Target, a 3-keto-5-aminohexanoate cleavage protein from Actinomycetes (possibly a single domain of it): MAANQGESGIDDISALLVTRGVGIEACVLSVDDVRAFLRRGGWSRFARLVVEPLEQDPADAIALSTEMEALLATADVGLPELHHGIGTASWTIMRRAVAHGDSIRTGLEDTTVAEDGSVVGSNAELVSAAVSIMRSTAPR

Starting design, a minibinder of 78 residues: NGNRAPVSVKADEKKSRKVEKIIIRLAKELNKKFKKYGVKVDLIIRKTKKGFEYEYRVSAKSKKLIDKIAKVLEKELN

Predicted complex (target, then binder):
Amino acid sequence: MAANQGESGIDDISALLVTRGVGIEACVLSVDDVRAFLRRGGWSRFARLVVEPLEQDPADAIALSTEMEALLATADVGLPELHHGIGTASWTIMRRAVAHGDSIRTGLEDTTVAEDGSVVGSNAELVSAAVSIMRSTAPR
Amino acid sequence: NGNRAPVSVKADEKKSRKVEKIIIRLAKELNKKFKKYGVKVDLIIRKTKKGFEYEYRVSAKSKKLIDKIAKVLEKELN
Repeated sequence: MAANQGESGIDDISALLVTRGVGIEACVLSVDDVRAFLRRGGWSRFARLVVEPLEQDPADAIALSTEMEALLATADVGLPELHHGIGTASWTIMRRAVAHGDSIRTGLEDTTVAEDGSVVGSNAELVSAAVSIMRSTAPR
Repeated sequence: NGNRAPVSVKADEKKSRKVEKIIIRLAKELNKKFKKYGVKVDLIIRKTKKGFEYEYRVSAKSKKLIDKIAKVLEKELN
């Protein structure tokens, strides 16, 4: 379950879903979302923090993710991070996240275009590509 | 909308190669069978101290369909 941190009333809904055994993710799409997330506290109720820039241009997506991460670093949140982008930026965000030792996500919801620009016909193609990135990108 | 993570399946690095093949095949089958019913399959890959952990998240608009998908995944991965 994704819990967008800029939404009013999200804390009550998140607590209910955790009680039913559904894993809840805290999702941040902007610097303002990060600020709201940090103000709320109680971060341990989330399974992970999802950093999801919606910028289509890869450089813009990286810039936004970098700004969000810098703000998150001012606090000891203690959550595993998962990163994903949209469209072509998905690939750049995934490779960057793997290099940082963070989690990645892929699926047809994120992109229908492969890293080489070809059209993706199935989730299986995206899954295979994501696994390849994880195995070929050694964390430093 | 709770369709991002109602069913999750995890695998550790020790099992990763076998599970990877099963999960990729299962993702193909789920996309083929359930695409028109709003079924979404996401792969989450997480680095751990012991290697990598793989998590498939299956979402749908219907709880009944989610329960059916969970049963298929449990059978295939056990």

The site considered here comprised a target strand (S103 to T106), the loop following it (G107 to D110), and a helix (N123 to R135) preceded by G121 and S122. Target E25, R48 and L82 lay on other strands. All structures and binding outcomes below came from computational prediction, and none was measured.

At each step, mutations were made in the template, meaning the best design up to that point, and judged against it. Mutated residues always belong to the binder. The first template was the starting design, which could not be placed reliably on the target, so its residues had no assignable contacts.

Step 1 introduced S16V in the first helix, replacing a small polar side chain with a branched nonpolar one. Predicted binding went down. The variant had no reliable placement either. Valine cannot form side-chain hydrogen bonds and suits helices only modestly, and either property may have contributed.

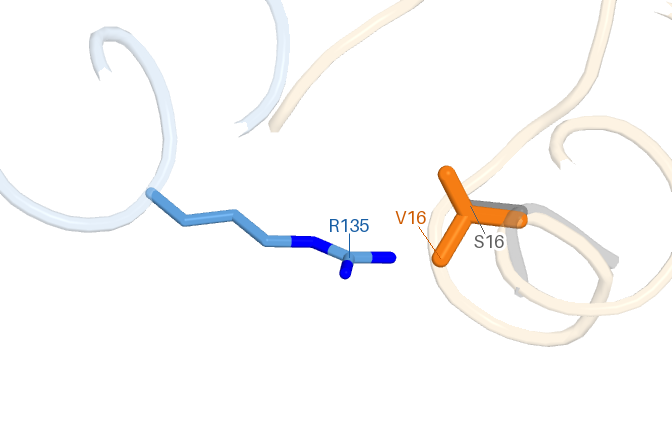
S16V near target R135, with the old side chain in gray, the new one in orange and target residues in blue. Throughout, dashed lines are the polar contacts of just the one model drawn; the text follows the consensus of the predictions, so the two can differ.

Step 2 tested A27Y, exchanging a methyl group in the same helix for a large aromatic ring. Relative to the template, computed affinity decreased. The binding mode remained undefined, although a position with little spare room would account for the result.

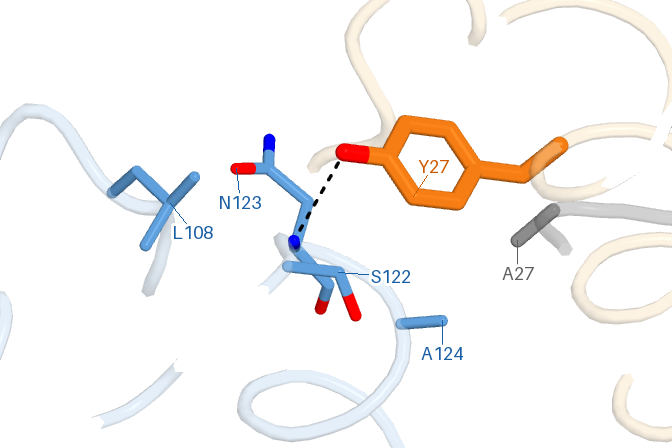
A27Y with target L108, S122, N123 and A124.

Step 3 combined N1T, at the N-terminus, with L43K, in the second strand. This variant was predicted to lose affinity and gave no dependable pose. A charge in place of leucine could have spoiled a hydrophobic surface, but the two mutations were not separated.

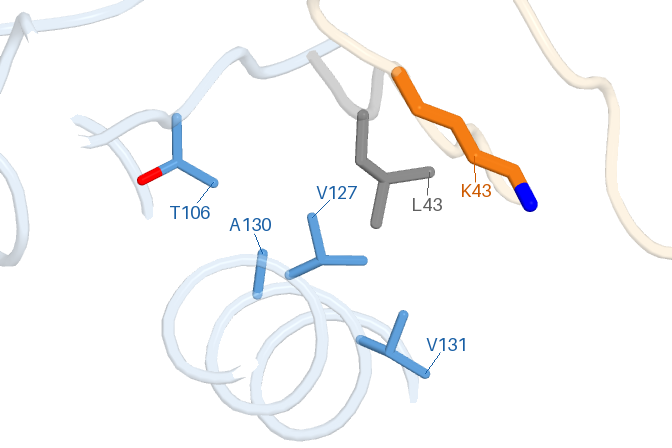
L43K with target T106, V127, A130 and V131.

Step 4 paired I44K, in the second strand, with the charge reversal K71E, in the second helix. Together they weakened the modelled interaction. No contacts could be assigned, and the cause remained unresolved.

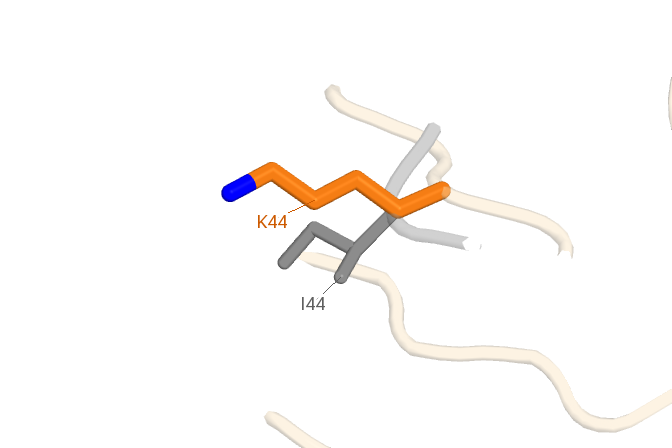
I44K, with no target residue near enough to be drawn.

Step 5 made the conservative exchange I44L alongside E55Y, which replaced an acid in the third strand with an aromatic residue. Modelled with the target, the variant appeared to be a weaker binder. Its position was again uncertain, and neither mutation could be singled out.

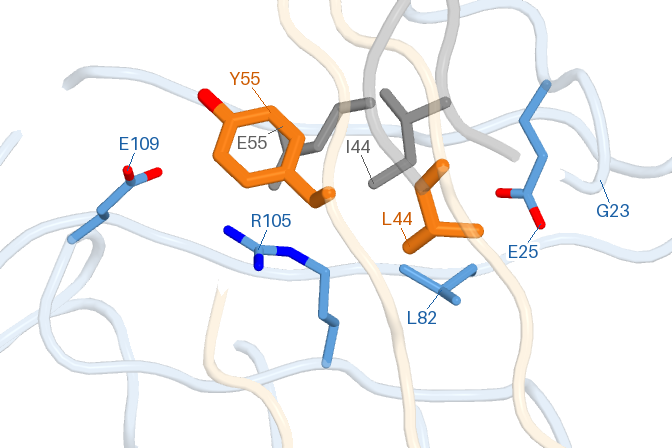
I44L and E55Y with target G23, E25, L82, R105 and E109.

Step 6 introduced F52T, substituting a small polar residue for a phenyl ring in the third strand. Binding was predicted to fall. The complex stayed poorly defined, but the loss of a broad nonpolar surface was a plausible cause.

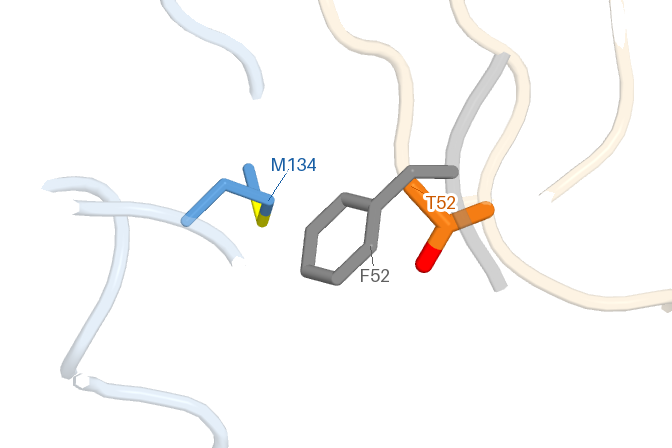
F52T with target M134.

Step 7 combined F52P with E55S, both in the third strand. Calculated affinity was lower than for the template, and no credible pose emerged. Proline removes both the ring and a backbone hydrogen-bond donor, which could have disturbed the sheet, though E55S may also have mattered.

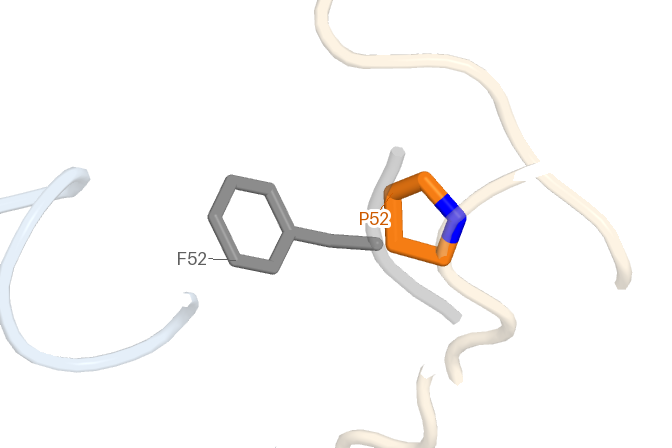
F52P, with no target residue within drawing range.

Step 8 tested K28Y, replacing a lysine in the first helix with tyrosine. The variant roughly kept its predicted affinity and was not adopted. Y28 only grazed target A124, apparently too little contact to make a difference.

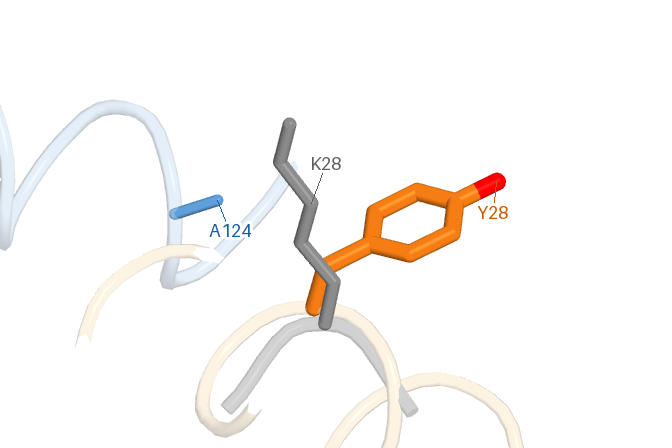
K28Y with target A124.

Step 9 reversed the charge at the same position with K28D. This left the modelled interaction essentially unchanged, with no trustworthy placement, and the template was retained. The similar results for lysine, tyrosine and aspartate suggested that position 28 contributed little in this background.

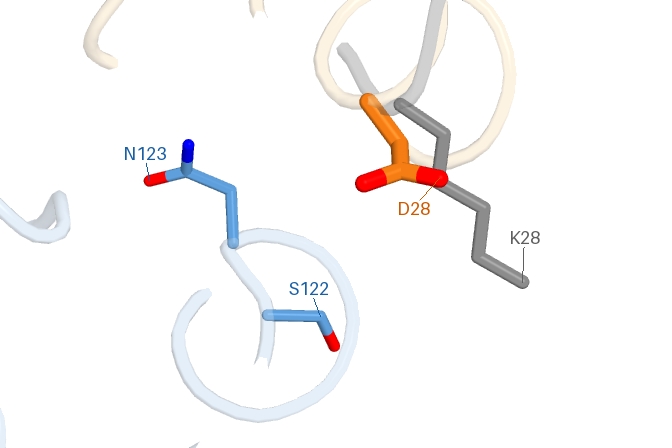
K28D with target S122 and N123.

Step 10 paired R46E, in the second strand, with E55S, in the third. The model indicated poorer binding and offered no contacts to explain it. Every variant lacking E55 had so far fared worse, but each also carried another mutation.

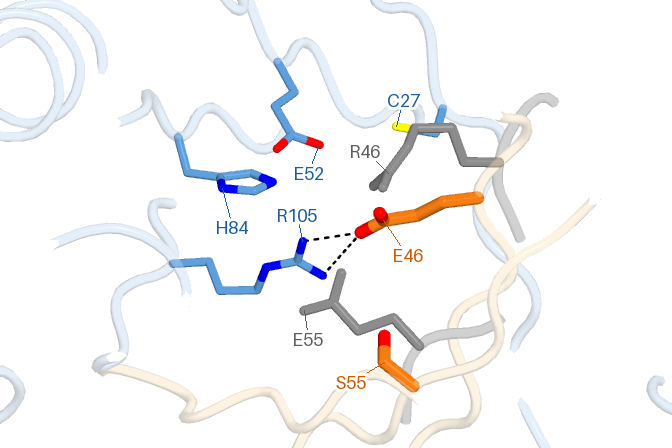
R46E and E55S with target C27, E52, H84 and R105.

Step 11 introduced D42I in the second strand, where the aspartate had no assignable partner. Predicted binding went up, and the variant became the template. The binder now took a defined position, with I42 resting against target R105 and E109. Isoleucine favors strand geometry and can cover the aliphatic stems of long charged side chains. Removing a negative charge near target E109 may also have helped.

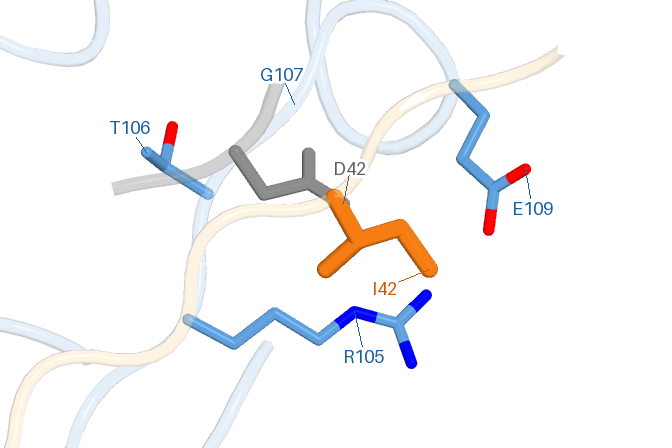
D42I with target R105, T106, G107 and E109.

Step 12 tested K10T in the first strand, where K10 formed a main-chain hydrogen bond with target L17. Computed affinity was maintained, and the template stood. T10 had no persistent contact, and the binder moved. Backbone bonds from binder A5, P6 and S8 to target T19 through G21 disappeared, while binder S16 bonded to target R135 and binder E20 met target V131. These losses and gains may have offset one another.

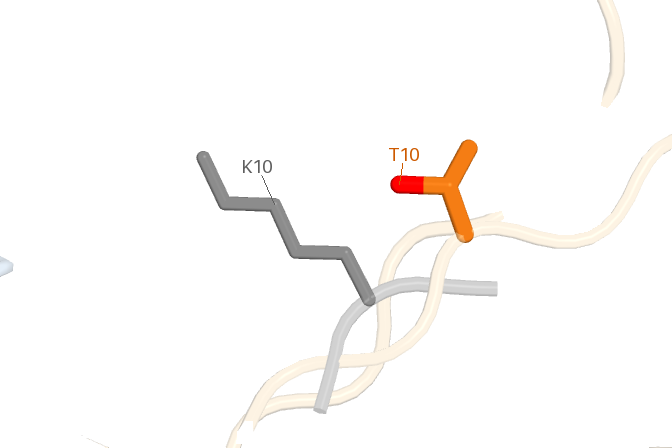
K10T, with no target residue close enough to appear.

Step 13 introduced L77Y in the second helix, where leucine lightly brushed target L16 and V18. The variant retained about the same predicted affinity and was set aside. Y77 made only marginal contact with target I10, and the binder rearranged much as in step 12. Neither side chain seemed to contribute much.

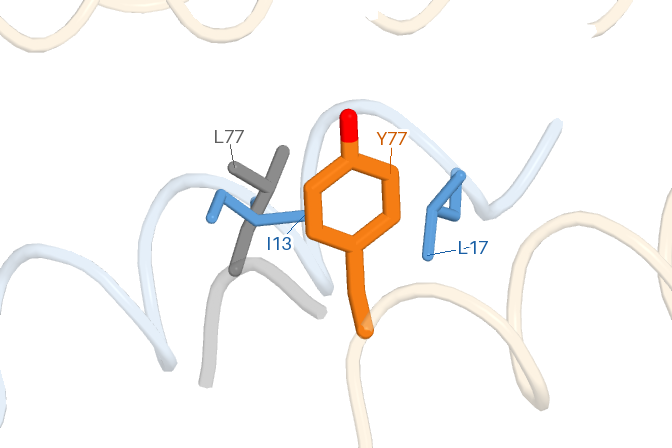
L77Y with target I13 and L17.

Step 14 combined V7S, in the first strand, with I24R, in the first helix. V7 had leaned on target R20, and I24 on target N123 and A124. The pair greatly weakened the modelled interaction, and the defined pose was lost. Both mutations replaced a nonpolar contact with a polar group. A bulky, charged arginine against the target helix may have been costly, but its effect was not isolated.

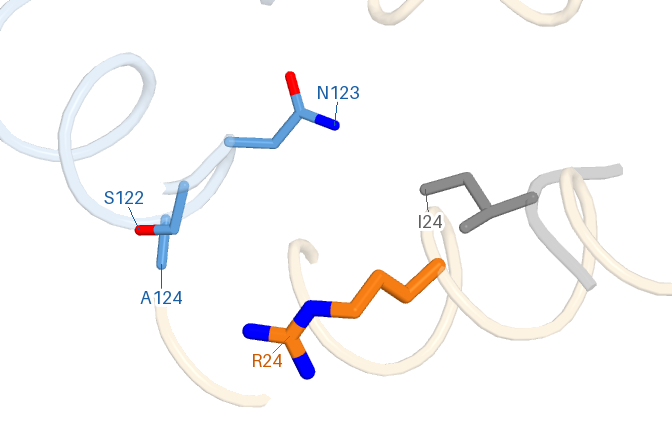
I24R with target S122, N123 and A124.

Step 15 paired I42P with R46Q in the second strand. I42 had lain against target R105 and E109, while R46 just reached target S103 and M134. In the modelled complex, the variant appeared to bind more weakly. P42 kept the same partners and Q46 hydrogen-bonded to target S103, but the binder moved and lost backbone bonds from A5 and K10. Proline may have distorted the strand, although R46Q could not be excluded as a cause.

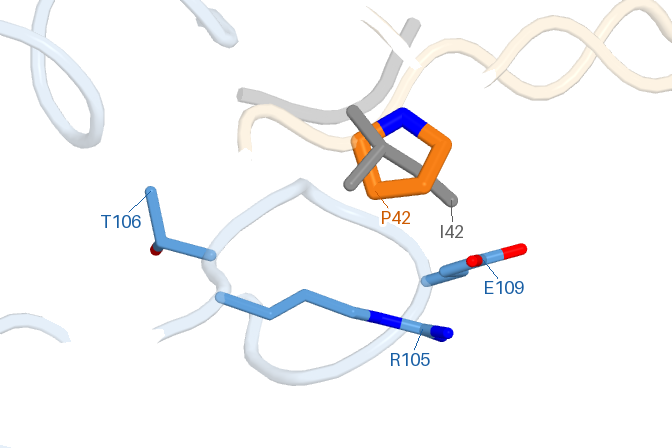
I42P with target R105, T106 and E109.

Step 16 introduced N31Q in the first helix, where asparagine had no consistent contact with the target. Binding was predicted to rise, and this became the new template. Q31 hydrogen-bonded to the backbone of target G121 and N123, probably because the extra methylene brought its amide within reach. The binder also repositioned, giving up the backbone bonds from A5, P6 and S8. Binder S16 bonded to target R135, and binder E20 contacted target V131 and formed a salt bridge with R135. A similar move had been neutral in steps 12 and 13, which pointed to the Q31 bonds as the source of the gain.

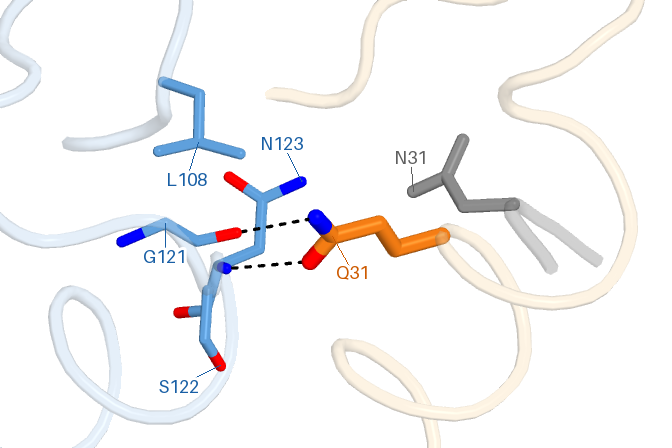
N31Q with target L108, G121, S122 and N123.

Step 17 combined P6S, in the first strand, with I45L, in the second. P6 had no lasting contact, whereas I45 paired through its backbone with target I104 and nestled among target I104, A130, V131 and M134. Computed affinity increased greatly, and both mutations were carried forward. S6 remained uninvolved, and L45 kept the isoleucine's contacts apart from M134. The binder shifted, and I42 lost contact with target G107. These changes did not explain so large a gain. Leucine may have fitted the hydrophobic patch better, or removing proline may have relaxed the first strand.

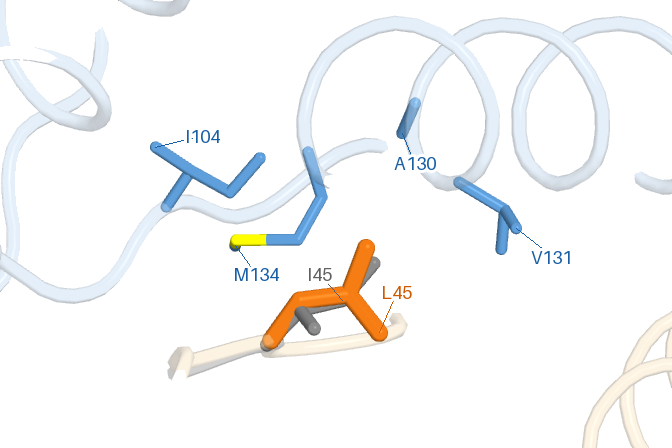
I45L with target I104, A130, V131 and M134.

Step 18 paired E20D, in the first helix, with R57Q, in the third strand. E20 had contacted target V131 and formed a salt bridge with target R135. R57 had bridged to target E25 while lying near the positive target residues R48 and R105. The variant roughly kept its predicted affinity and was not adopted. D20 preserved the salt bridge, and Q57 hydrogen-bonded to target E25, so relief of repulsion may have balanced the lost ion pair. Binder E13 gained a salt bridge to target R135, while I42 and I44 lost contact with target E109 and R105, respectively.

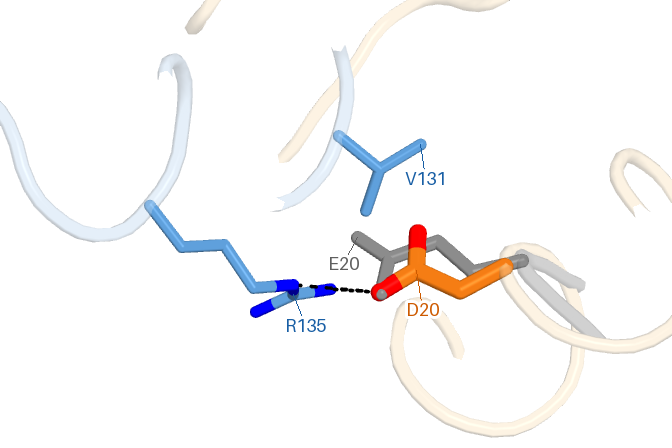
E20D with target V131 and R135.

The best design overall came from step 17 and carried P6S, N31Q, D42I and I45L. It was predicted to bind far better than the starting design, with a confidently modelled interface.

Final design: NGNRASVSVKADEKKSRKVEKIIIRLAKELQKKFKKYGVKVILILRKTKKGFEYEYRVSAKSKKLIDKIAKVLEKELN

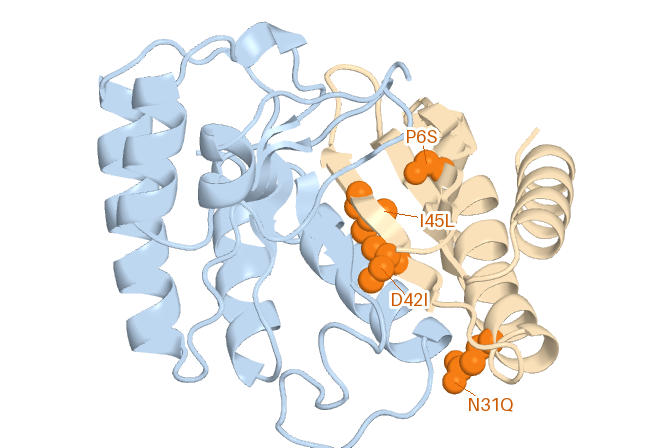
The final complex, with the target in pale blue, the binder in pale orange and side chains that differ from the start as orange spheres.

Overall, the predictions favored a binder that extended the target's sheet and laid a helix along the target's helix. Binder L43 and L45 paired through their backbones with target T106 and I104, and their nonpolar side chains covered target V127, I104, A130 and V131. Hydrophobic residues also suited binder positions 42 and 44, over target R105, E109 and L82, while binder F52 lay against target M134 and R135.

Along the binder's helix, the favored arrangement placed compact nonpolar I24 and A27 against target N123 to S128, with a glutamine at 31 to reach the backbone of target G121 and N123. A hydrogen-bonding residue at 16 and an acid at 20 engaged target R135. On the third strand, binder E55 and R57 complemented target R48 and E25, although glutamine at 57 was tolerated together with aspartate at 20.

The predictions disfavored aspartate at binder position 42 and, in the starting background, valine at 16, tyrosine at 27 and threonine at 52. They also argued against positive charges at 24, 43 or 44, proline at 42 or 52, and removal of E55, though these were tested only alongside other mutations.